# Side-chain changes in an antibody Fv modelled against an HxlR-family regulator

The target is an HxlR-family transcriptional regulator from a PVC group bacterium, or possibly one domain of it. The site combines helical surfaces with loop residues and a small contribution from a strand.

Target sequence: MTNQIAAAKSKCPLTDLVDIIGGRWKVLALWRLIDGCKRFTELRRAMPGVTQKMLTQQLRQLEEDGLVTRKIYPQVPPKVEYRLTKTGEELCTLLVTLADWATLHMPALEAGKVTKKRMTETQEVIV

Starting antibody Fv: VH: QVQLQQSGPDVVRPGVSVKISCKGSGYDFTESNIHWVKQSHAKSLEWIGVIIPRLDLIKYNQKFKGKAAITVDKSSSTAYLELARLTSEDSAIYYCASKDSSDFEDYWGQGTSVTVSS VL: DIVLTQSPATLSVTPGDSVSLSCRASQTIGDDLHWYQQKSHESPRLLIKYATELASGIPSRFSGSGSGTDFTLSINSVETEDFGMYFCQQDDPLNITFGAGTKLELK

The two are predicted to dock like this:
């Protein structure tokens, strides 16, 4: 066992969280599971642009991180559904709050970025 | 079998409140999501909001914030919709709907007619 | 919010006819589109889930197609019990919208 696991963790838990759930597909997959469990095809259909390979990889990583689990129904053919774990549910409740904040504030934040970029470009030309 | 039984029709005066109940049976109520939907005289359907008892989470359609209050009593498997400061625009049929996440099955209550009479 | 536009508003048909009902989303929603039937004095009933999947207990004369922004509900050989309202619905987990509906009625 190496120091790599210990060295990969930061002192800030939020940085570690971003590393775990960072990326559009992981967040969107979690979002699509808020209302309950879904089959792979249901998730893929709810995530425009995701490939089967990408979704498989994202779900496996979310399982390894303890945020998502599979529920297998013993039938022929087997039915497999993905759901949030209890930890995943707790995280998603916080993500809904963050999404509400983003909905309220992101238009203004994006407008500020556009304004700042224009001001920076104008100052560079003068210099 | 899954059933959602709603409270009976109400005729009320403008300005008062009404509270509609939706009692679930035949399934694990805490594993479902309970939606409320308004159907006006024009037959259009409007989503009011959802309560997810599993997450203790409530979300409202922005249009109904301040008008509607959704609650749940987990022990009695009953969800509630309260409508405040009623006007004639609130006269409608109100449905609860329970969505079973497995295979996207959903179940609807029979509807509750609310009539606001001046 | 996503706007769902259904057309036509009314279809008048004779039993045995085959019909198609349209639903168009204001932005891409993938396959996250469901179809409901509502008969007179009844609650809505799920017909088609995820644009194409027949719900439990729904006759095979109903079918759904489409993805992205354009969706179609087809009824092959309409029966008398099929008259009523048909709604499309998109299902963001915490934000649901409905189309205005298509009325299927006897000619």
């Amino acid at each position: 066992m190496t120091n790599q696991i210990a060295a990969a963790k930061s002192k800030c838990p939020l940085t570690d969280l971003v590393d775990i759930i960072g990326g559009r597909w992981k967040v969107l997959a979690l979002w699509r599971l808020i209302d309950g469990c879904k089959r792979f095809t249901e998730l893929r259909r709810a995530m425009p642009g995701v490939t089967q390979k990408m979704l498989t990889q994202q779900l496996r990583q979310l399982e390894e991180d303890g945020l998502v689990t599979r529920k297998i129904y013993p039938q022929v053919p087997p039915k497999v559904e993905y759901r949030l774990t209890k930890t995943g549910e707790e995280l998603c409740t916080l993500l809904v709050t963050l999404a509400d904040w983003a909905t309220l504030h992101m238009p203004a934040l994006e407008a500020g970025k556009v304004t700042k970029k224009r001001m920076t470009e104008t100052q560079e030309v003068i210099v | 079998q899954v059933q959602l039984q709603q409270s009976g029709p109400d005729v009320v005066r403008p300005g008062v409140s009404v509270k509609i109940s939706c009692k679930g049976s035949g399934y694990d109520f805490t594993e479902s999501n309970i939606h409320w939907v308004k159907q006006s005289h024009a037959k259009s359907l409007e989503w009011i909001g959802v309560i997810i008892p599993r997450l203790d989470l409530i979300k409202y359609n922005q249009k109904f914030k301040g008008k509607a209050a959704i609650t749940v009593d987990k022990s009695s498997s009953t969800a509630y919709l309260e409508l405040a400061r009623l006007t004639s625009e609130d006269s409608a049929i109100y449905y609860c709907a329970s969505k079973d996440s497995s295979d996207f099955e959903d179940y609807w209550g029979q509807g509750t007619s609310v009539t606001v009479s001046s | 919010d996503i706007v769902l536009t259904q057309s036509p508003a009314t279809l008048s048909v004779t039993p045995g006819d085959s019909v198609s009902l349209s639903c168009r989303a204001s932005q891409t929603i993938g396959d996250d589109l469901h179809w409901y039937q509502q008969k007179s004095h009844e609650s809505p009933r799920l017909l088609i889930k995820y644009a194409t999947e027949l719900a439990s207990g729904i006759p095979s004369r109903f079918s759904g197609s489409g993805s992205g922004t354009d969706f179609t509900l087809s009824i092959n050989s309409v029966e008398t019990e099929d008259f009523g309202m048909y709604f499309c619905q998109q299902d963001d987990p915490l934000n649901i919208t409905f189309g205005a509906g298509t009325k299927l009625e006897l000619k």

All structures and binding effects described here come from computation, not measurement. Numbering is sequential along each chain, and antibody residues are labelled heavy or light. Each mutant is compared with the baseline, the best design up to that point.

## 1. Light Leu94 to glycine

Glycine in place of light Leu94, in CDR-L3, is predicted to weaken binding greatly. The leucine rests against a hydrophobic patch formed by target Trp31, Ile34 and Val96. The mutant cannot be placed reliably on the target, so its contacts are unknown. Removing the side chain probably costs nonpolar contact and loosens the loop. Leucine stays.

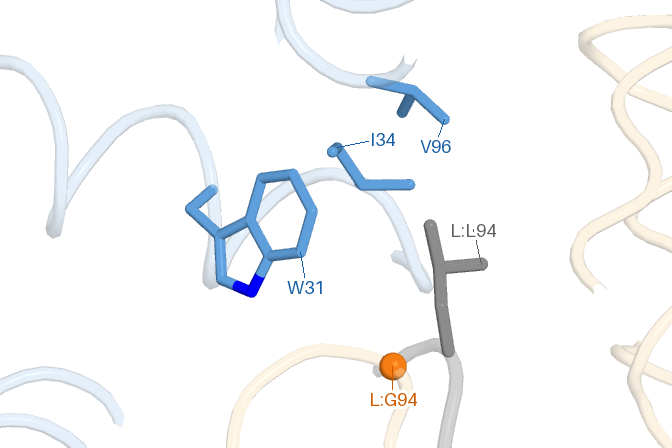
Glycine in place of light Leu94 near target Trp31, Ile34 and Val96, with the old side chain gray, the new residue orange and target residues blue. Throughout, dashed lines are the polar contacts of just the one model drawn; a bond that most other predictions lack is treated as absent in the text.

## 2. Light Pro93 to valine

Valine in place of light Pro93, in CDR-L3, leaves predicted binding essentially unchanged. Proline lies against target Trp31, Arg32 and Asp35, and valine additionally reaches Ile34. The salt bridge to target Arg32 passes from light Asp32 to light Asp92, which loses its hydrogen bond to target Trp31. These shifts appear to balance, and proline is retained.

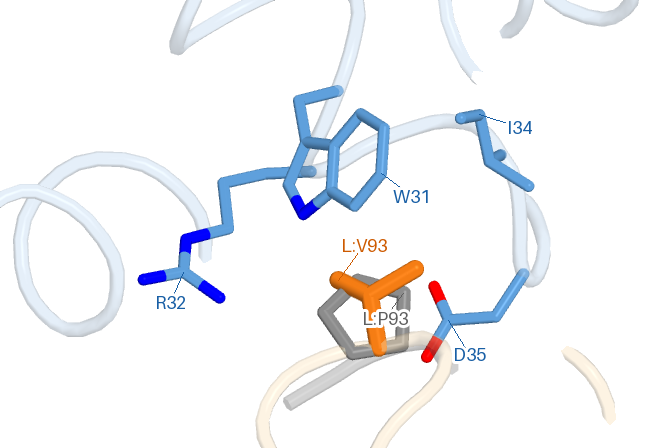
Valine in place of light Pro93, with target Trp31, Arg32, Ile34 and Asp35.

## 3. Heavy Lys59 to glutamate

Glutamate in place of heavy Lys59, in CDR-H2, has no clear effect on predicted binding. Lysine forms a salt bridge with target Asp100, whereas glutamate brings a negative charge near that acid and touches target Val96. Light Asp31 also loses its salt bridge to target Arg45. The contacts do not readily explain this tolerance. The baseline keeps lysine.

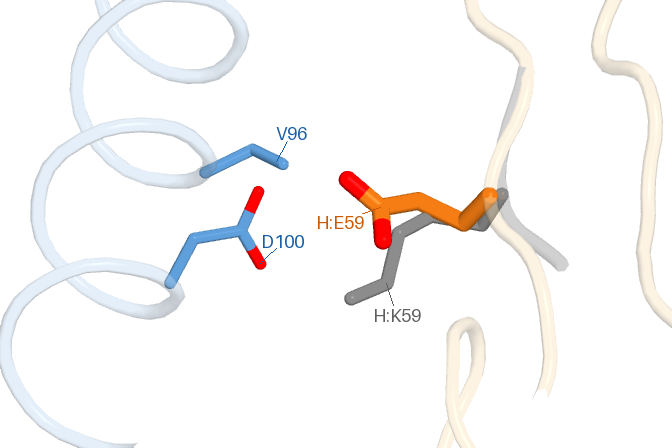
Glutamate in place of heavy Lys59, with target Val96 and Asp100.

## 4. Light Leu94 to valine

With valine in place of light Leu94, binding is predicted to strengthen. Valine keeps the contact with target Trp31 but gives up Ile34 and Val96, which light Pro93 and heavy Lys59 respectively take over. Light Asp92 gains a salt bridge to target Arg32. A shorter hydrophobic side chain may let its neighbours settle closer while preserving the contact that glycine cannot supply. This mutant becomes the baseline.

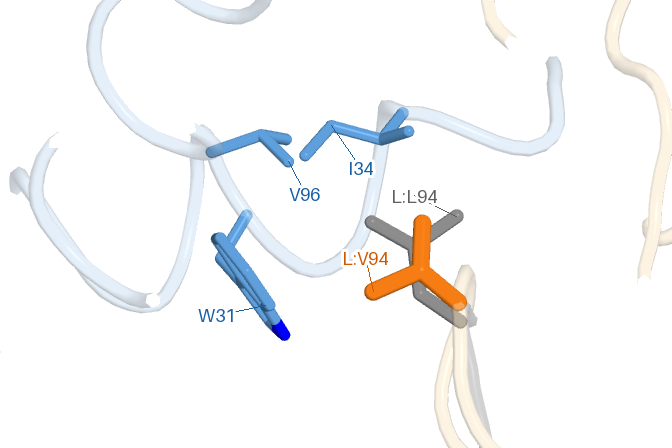
Valine in place of light Leu94, with target Trp31, Ile34 and Val96.

## 5. Light Asp31 to glutamate

Glutamate in place of light Asp31, in CDR-L1, is predicted to strengthen binding. Both acids lie against target Arg45 and form a salt bridge with it, but the mutant adds main-chain hydrogen bonds to Arg45 from light Glu31 and light Asp32. The longer side chain may allow a better backbone fit without sacrificing the charge pair. Although heavy Arg54 loses its hydrogen bond to target Ile34, and light Asp92 its salt bridge to target Arg32, glutamate is carried forward.

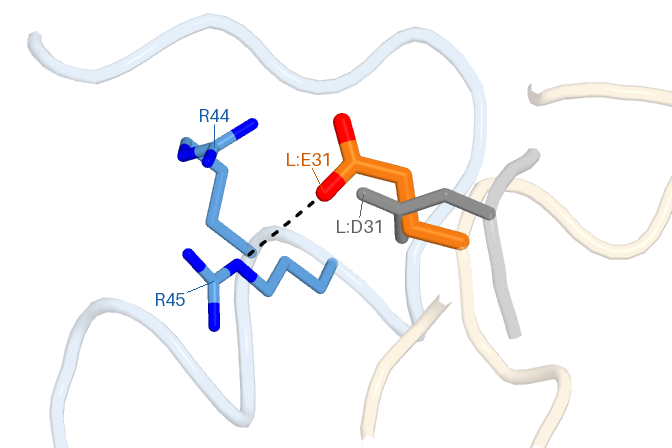
Glutamate in place of light Asp31, with target Arg44 and Arg45.

## 6. Light Glu53 to aspartate and light Asp91 to asparagine

Aspartate in place of light Glu53 (CDR-L2) and asparagine in place of light Asp91 (CDR-L3) are together predicted to strengthen binding. The shorter acid preserves the salt bridge to target Arg45. Light Asp91 makes a backbone hydrogen bond with target Arg32 but sits near the negatively charged target Asp35; neutral asparagine only grazes them. Heavy Ser101 and light Tyr50 gain hydrogen bonds to target Gly36 and Arg45, respectively. Relief of repulsion is plausible, but neither change is tested alone. Both enter the baseline.

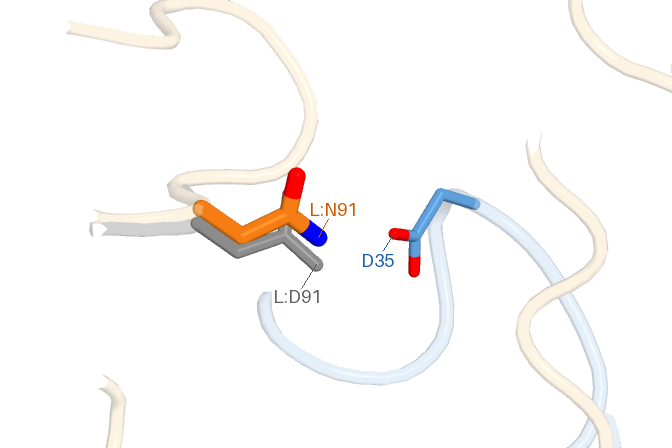
Asparagine in place of light Asp91, with target Asp35.

## 7. Heavy Glu105 to lysine

Predicted binding is about the same with lysine in place of heavy Glu105, in CDR-H3. Neither side chain makes a persistent contact with the target, which probably explains why reversing the charge matters so little. The change is not adopted.

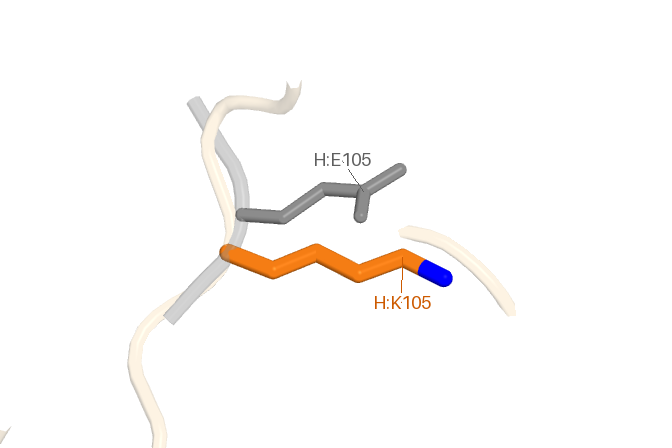
Lysine in place of heavy Glu105, with no target residue near enough to show.

## 8. Light Thr52 to serine and light Val94 to leucine

Serine in place of light Thr52 (CDR-L2), combined with leucine in place of light Val94, makes little predicted difference to binding. Serine, like threonine, hydrogen-bonds to target Arg45. Leucine again extends beyond target Trp31 to Ile34 and Val96, while heavy Lys59 loses contact with Val96. Valine's earlier advantage may therefore depend on the surrounding residues, although the accompanying serine prevents a clean comparison. The baseline stands.

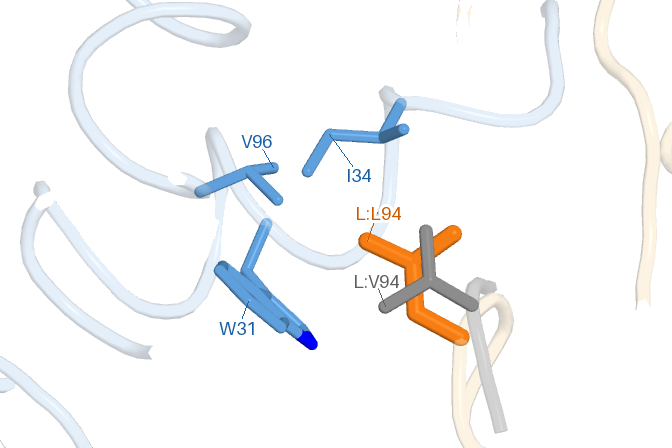
Leucine in place of light Val94, with target Trp31, Ile34 and Val96.

## 9. Heavy Ser101 to glycine and light Thr52 to serine

Glycine in place of heavy Ser101 (CDR-H3) and serine in place of light Thr52 are predicted to leave binding much as it is. Heavy Ser101 hydrogen-bonds to the backbone of target Asp35, Gly36 and Cys37 and touches Lys38; glycine merely brushes Cys37. Light Ser52 keeps the hydrogen bond to target Arg45. The lost bonds may be worth little more than the bonds to water they replace. Neither change is kept.

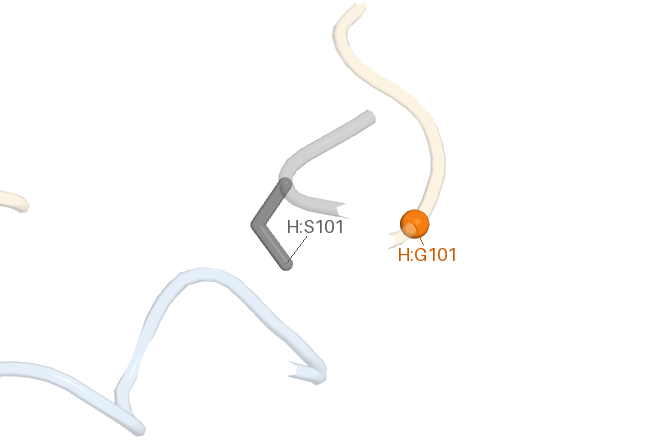
Glycine in place of heavy Ser101, with the previous binder superposed on the new pose and no target residue near enough to show.

## 10. Heavy Asn33 to serine

Serine in place of heavy Asn33, in CDR-H1, is predicted to be roughly neutral for binding. Asparagine hydrogen-bonds to the backbone of target Asp35, which the shorter serine scarcely reaches. New contacts may compensate, including heavy Ile52 with target Ile34 and a backbone hydrogen bond between heavy Phe104 and target Glu42. Asparagine remains.

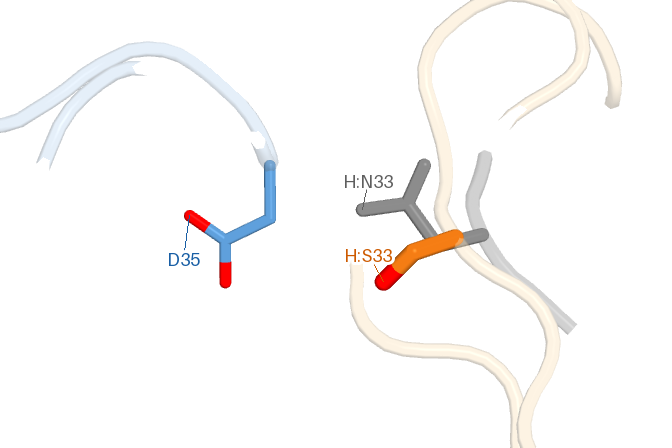
Serine in place of heavy Asn33, with target Asp35.

## 11. Heavy Pro53 to isoleucine

Isoleucine in place of heavy Pro53, in CDR-H2, does not appreciably alter predicted binding. Neither residue consistently engages the target. The adjacent heavy Ile52 gains contact with target Ile34, apparently to little benefit, and the baseline is unchanged.

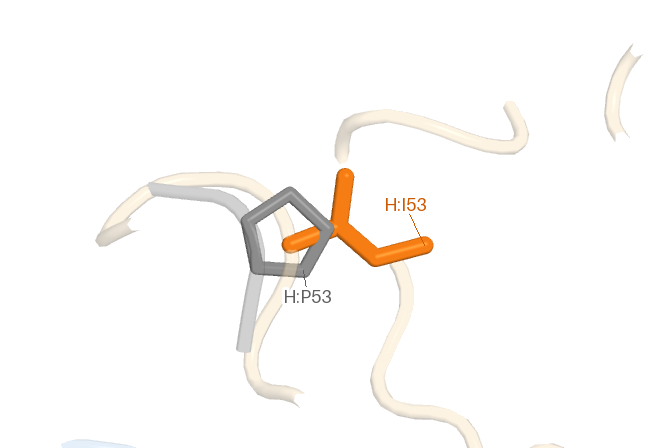
Isoleucine in place of heavy Pro53, with no target residue near enough to show.

## 12. Light Glu31 to valine

Valine in place of light Glu31 is predicted to weaken binding sharply. Valine still touches target Arg45, but the salt bridge and main-chain hydrogen bond are gone, and light Asp32 loses contact with target Ala46. Since aspartate and glutamate both pair with Arg45, the missing negative charge is the likely cause. Glutamate is retained.

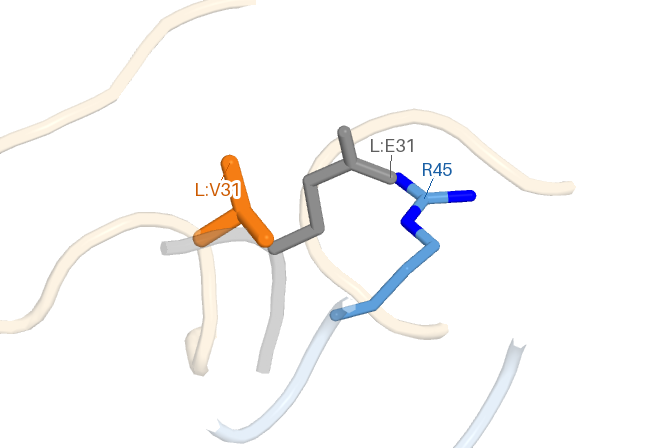
Valine in place of light Glu31, with target Arg45.

## 13. Light Tyr50 and light Asp53 to leucine

Leucines in place of light Tyr50 and light Asp53, both in CDR-L2, are predicted to weaken binding. Light Leu50 lies against target Glu42 and Arg45, as tyrosine does, but lacks its backbone hydrogen bond with Arg45. Light Leu53 offers Arg45 only nonpolar contact instead of a salt bridge. Heavy Asp103 also loses its salt bridge to target Arg39. This charged surface seems to need polar partners, though the loss cannot be assigned to either change. Both are discarded.

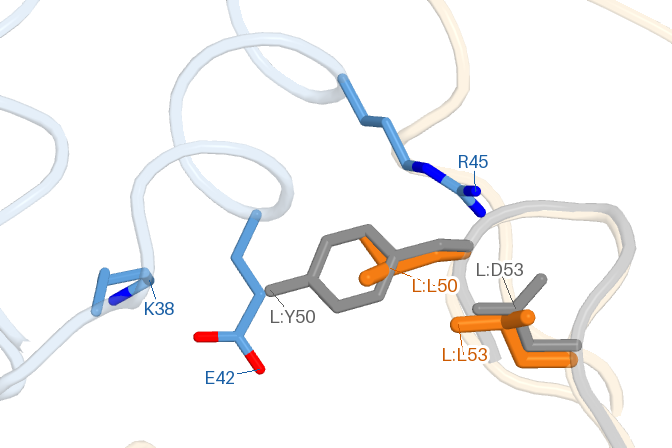
Leucines in place of light Tyr50 and light Asp53, with target Lys38, Glu42 and Arg45.

## 14. Light Pro93 to asparagine

Binding is predicted to weaken with asparagine in place of light Pro93. Asparagine hydrogen-bonds to the backbone of target Trp31 and Arg32 and still touches Arg32 and Asp35, but gives up proline's packing against Trp31 and Ile34. Because valine is tolerated in an earlier baseline, nonpolar contact probably matters more here than proline's rigidity. Proline stays.

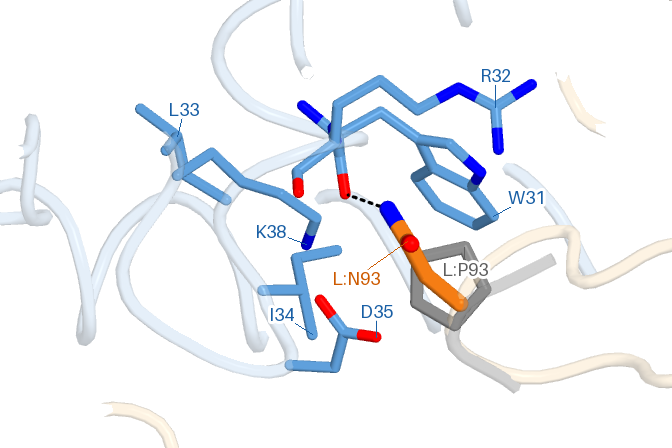
Asparagine in place of light Pro93, with target Trp31, Arg32, Leu33, Ile34, Asp35 and Lys38.

## 15. Heavy Ser101 to glycine and light Ile96 to threonine

Glycine in place of heavy Ser101, with threonine in place of light Ile96 (CDR-L3), yields no clear shift in predicted binding. Glycine again gives up serine's hydrogen bonds to the target loop, while heavy Ser102 gains contact with target Lys38 and Glu81, perhaps offsetting the loss. Neither residue at light position 96 stays in contact with the target. The baseline is kept.

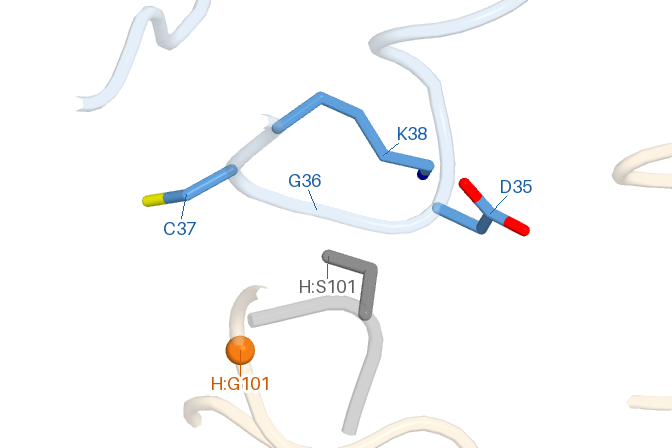
Glycine in place of heavy Ser101, with target Asp35, Gly36, Cys37 and Lys38.

## The resulting design and what the target prefers

The best design overall is mutant 6, which carries light Glu31, Asp53, Asn91 and Val94 with an unaltered heavy chain. It is predicted to bind far more strongly than the starting antibody, and its interface is modelled with confidence.

Final sequence: VH: QVQLQQSGPDVVRPGVSVKISCKGSGYDFTESNIHWVKQSHAKSLEWIGVIIPRLDLIKYNQKFKGKAAITVDKSSSTAYLELARLTSEDSAIYYCASKDSSDFEDYWGQGTSVTVSS VL: DIVLTQSPATLSVTPGDSVSLSCRASQTIGEDLHWYQQKSHESPRLLIKYATDLASGIPSRFSGSGSGTDFTLSINSVETEDFGMYFCQQNDPVNITFGAGTKLELK

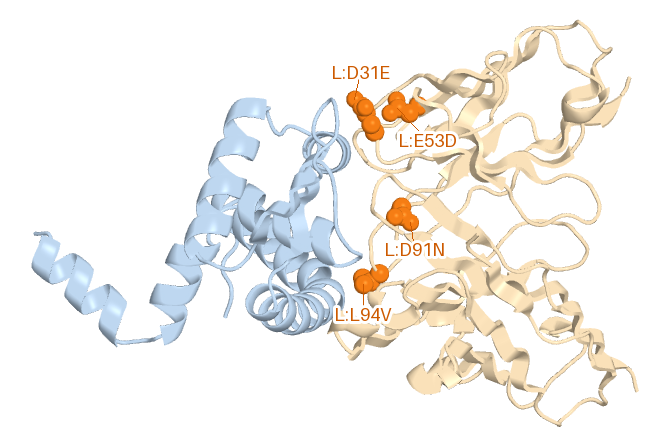
The final complex, with the target pale blue, the antibody pale orange and side chains that differ from the start as orange spheres.

The predictions favor polar and acidic partners around target Arg45: glutamate at light 31, supported by light Tyr50, a hydroxyl at light 52 and an acid at light 53. Around target Trp31 and Ile34 they favor compact nonpolar residues, with proline or valine at light 93 and valine, or in some contexts leucine, at light 94. Neutral asparagine at light 91 appears to suit the vicinity of target Asp35, on evidence from a paired change only.

The heavy chain contributes salt bridges from Arg54 to target Glu89 and from Asp103 to target Arg39 and Lys79, along with nonpolar contacts from heavy Leu55 and Leu57; none of these positions is varied. Heavy positions 33, 53, 59, 101 and 105 tolerate the changes tried. The predictions argue against glycine at light 94, polar asparagine at light 93, and hydrophobic replacements for the charged and polar residues facing target Arg45.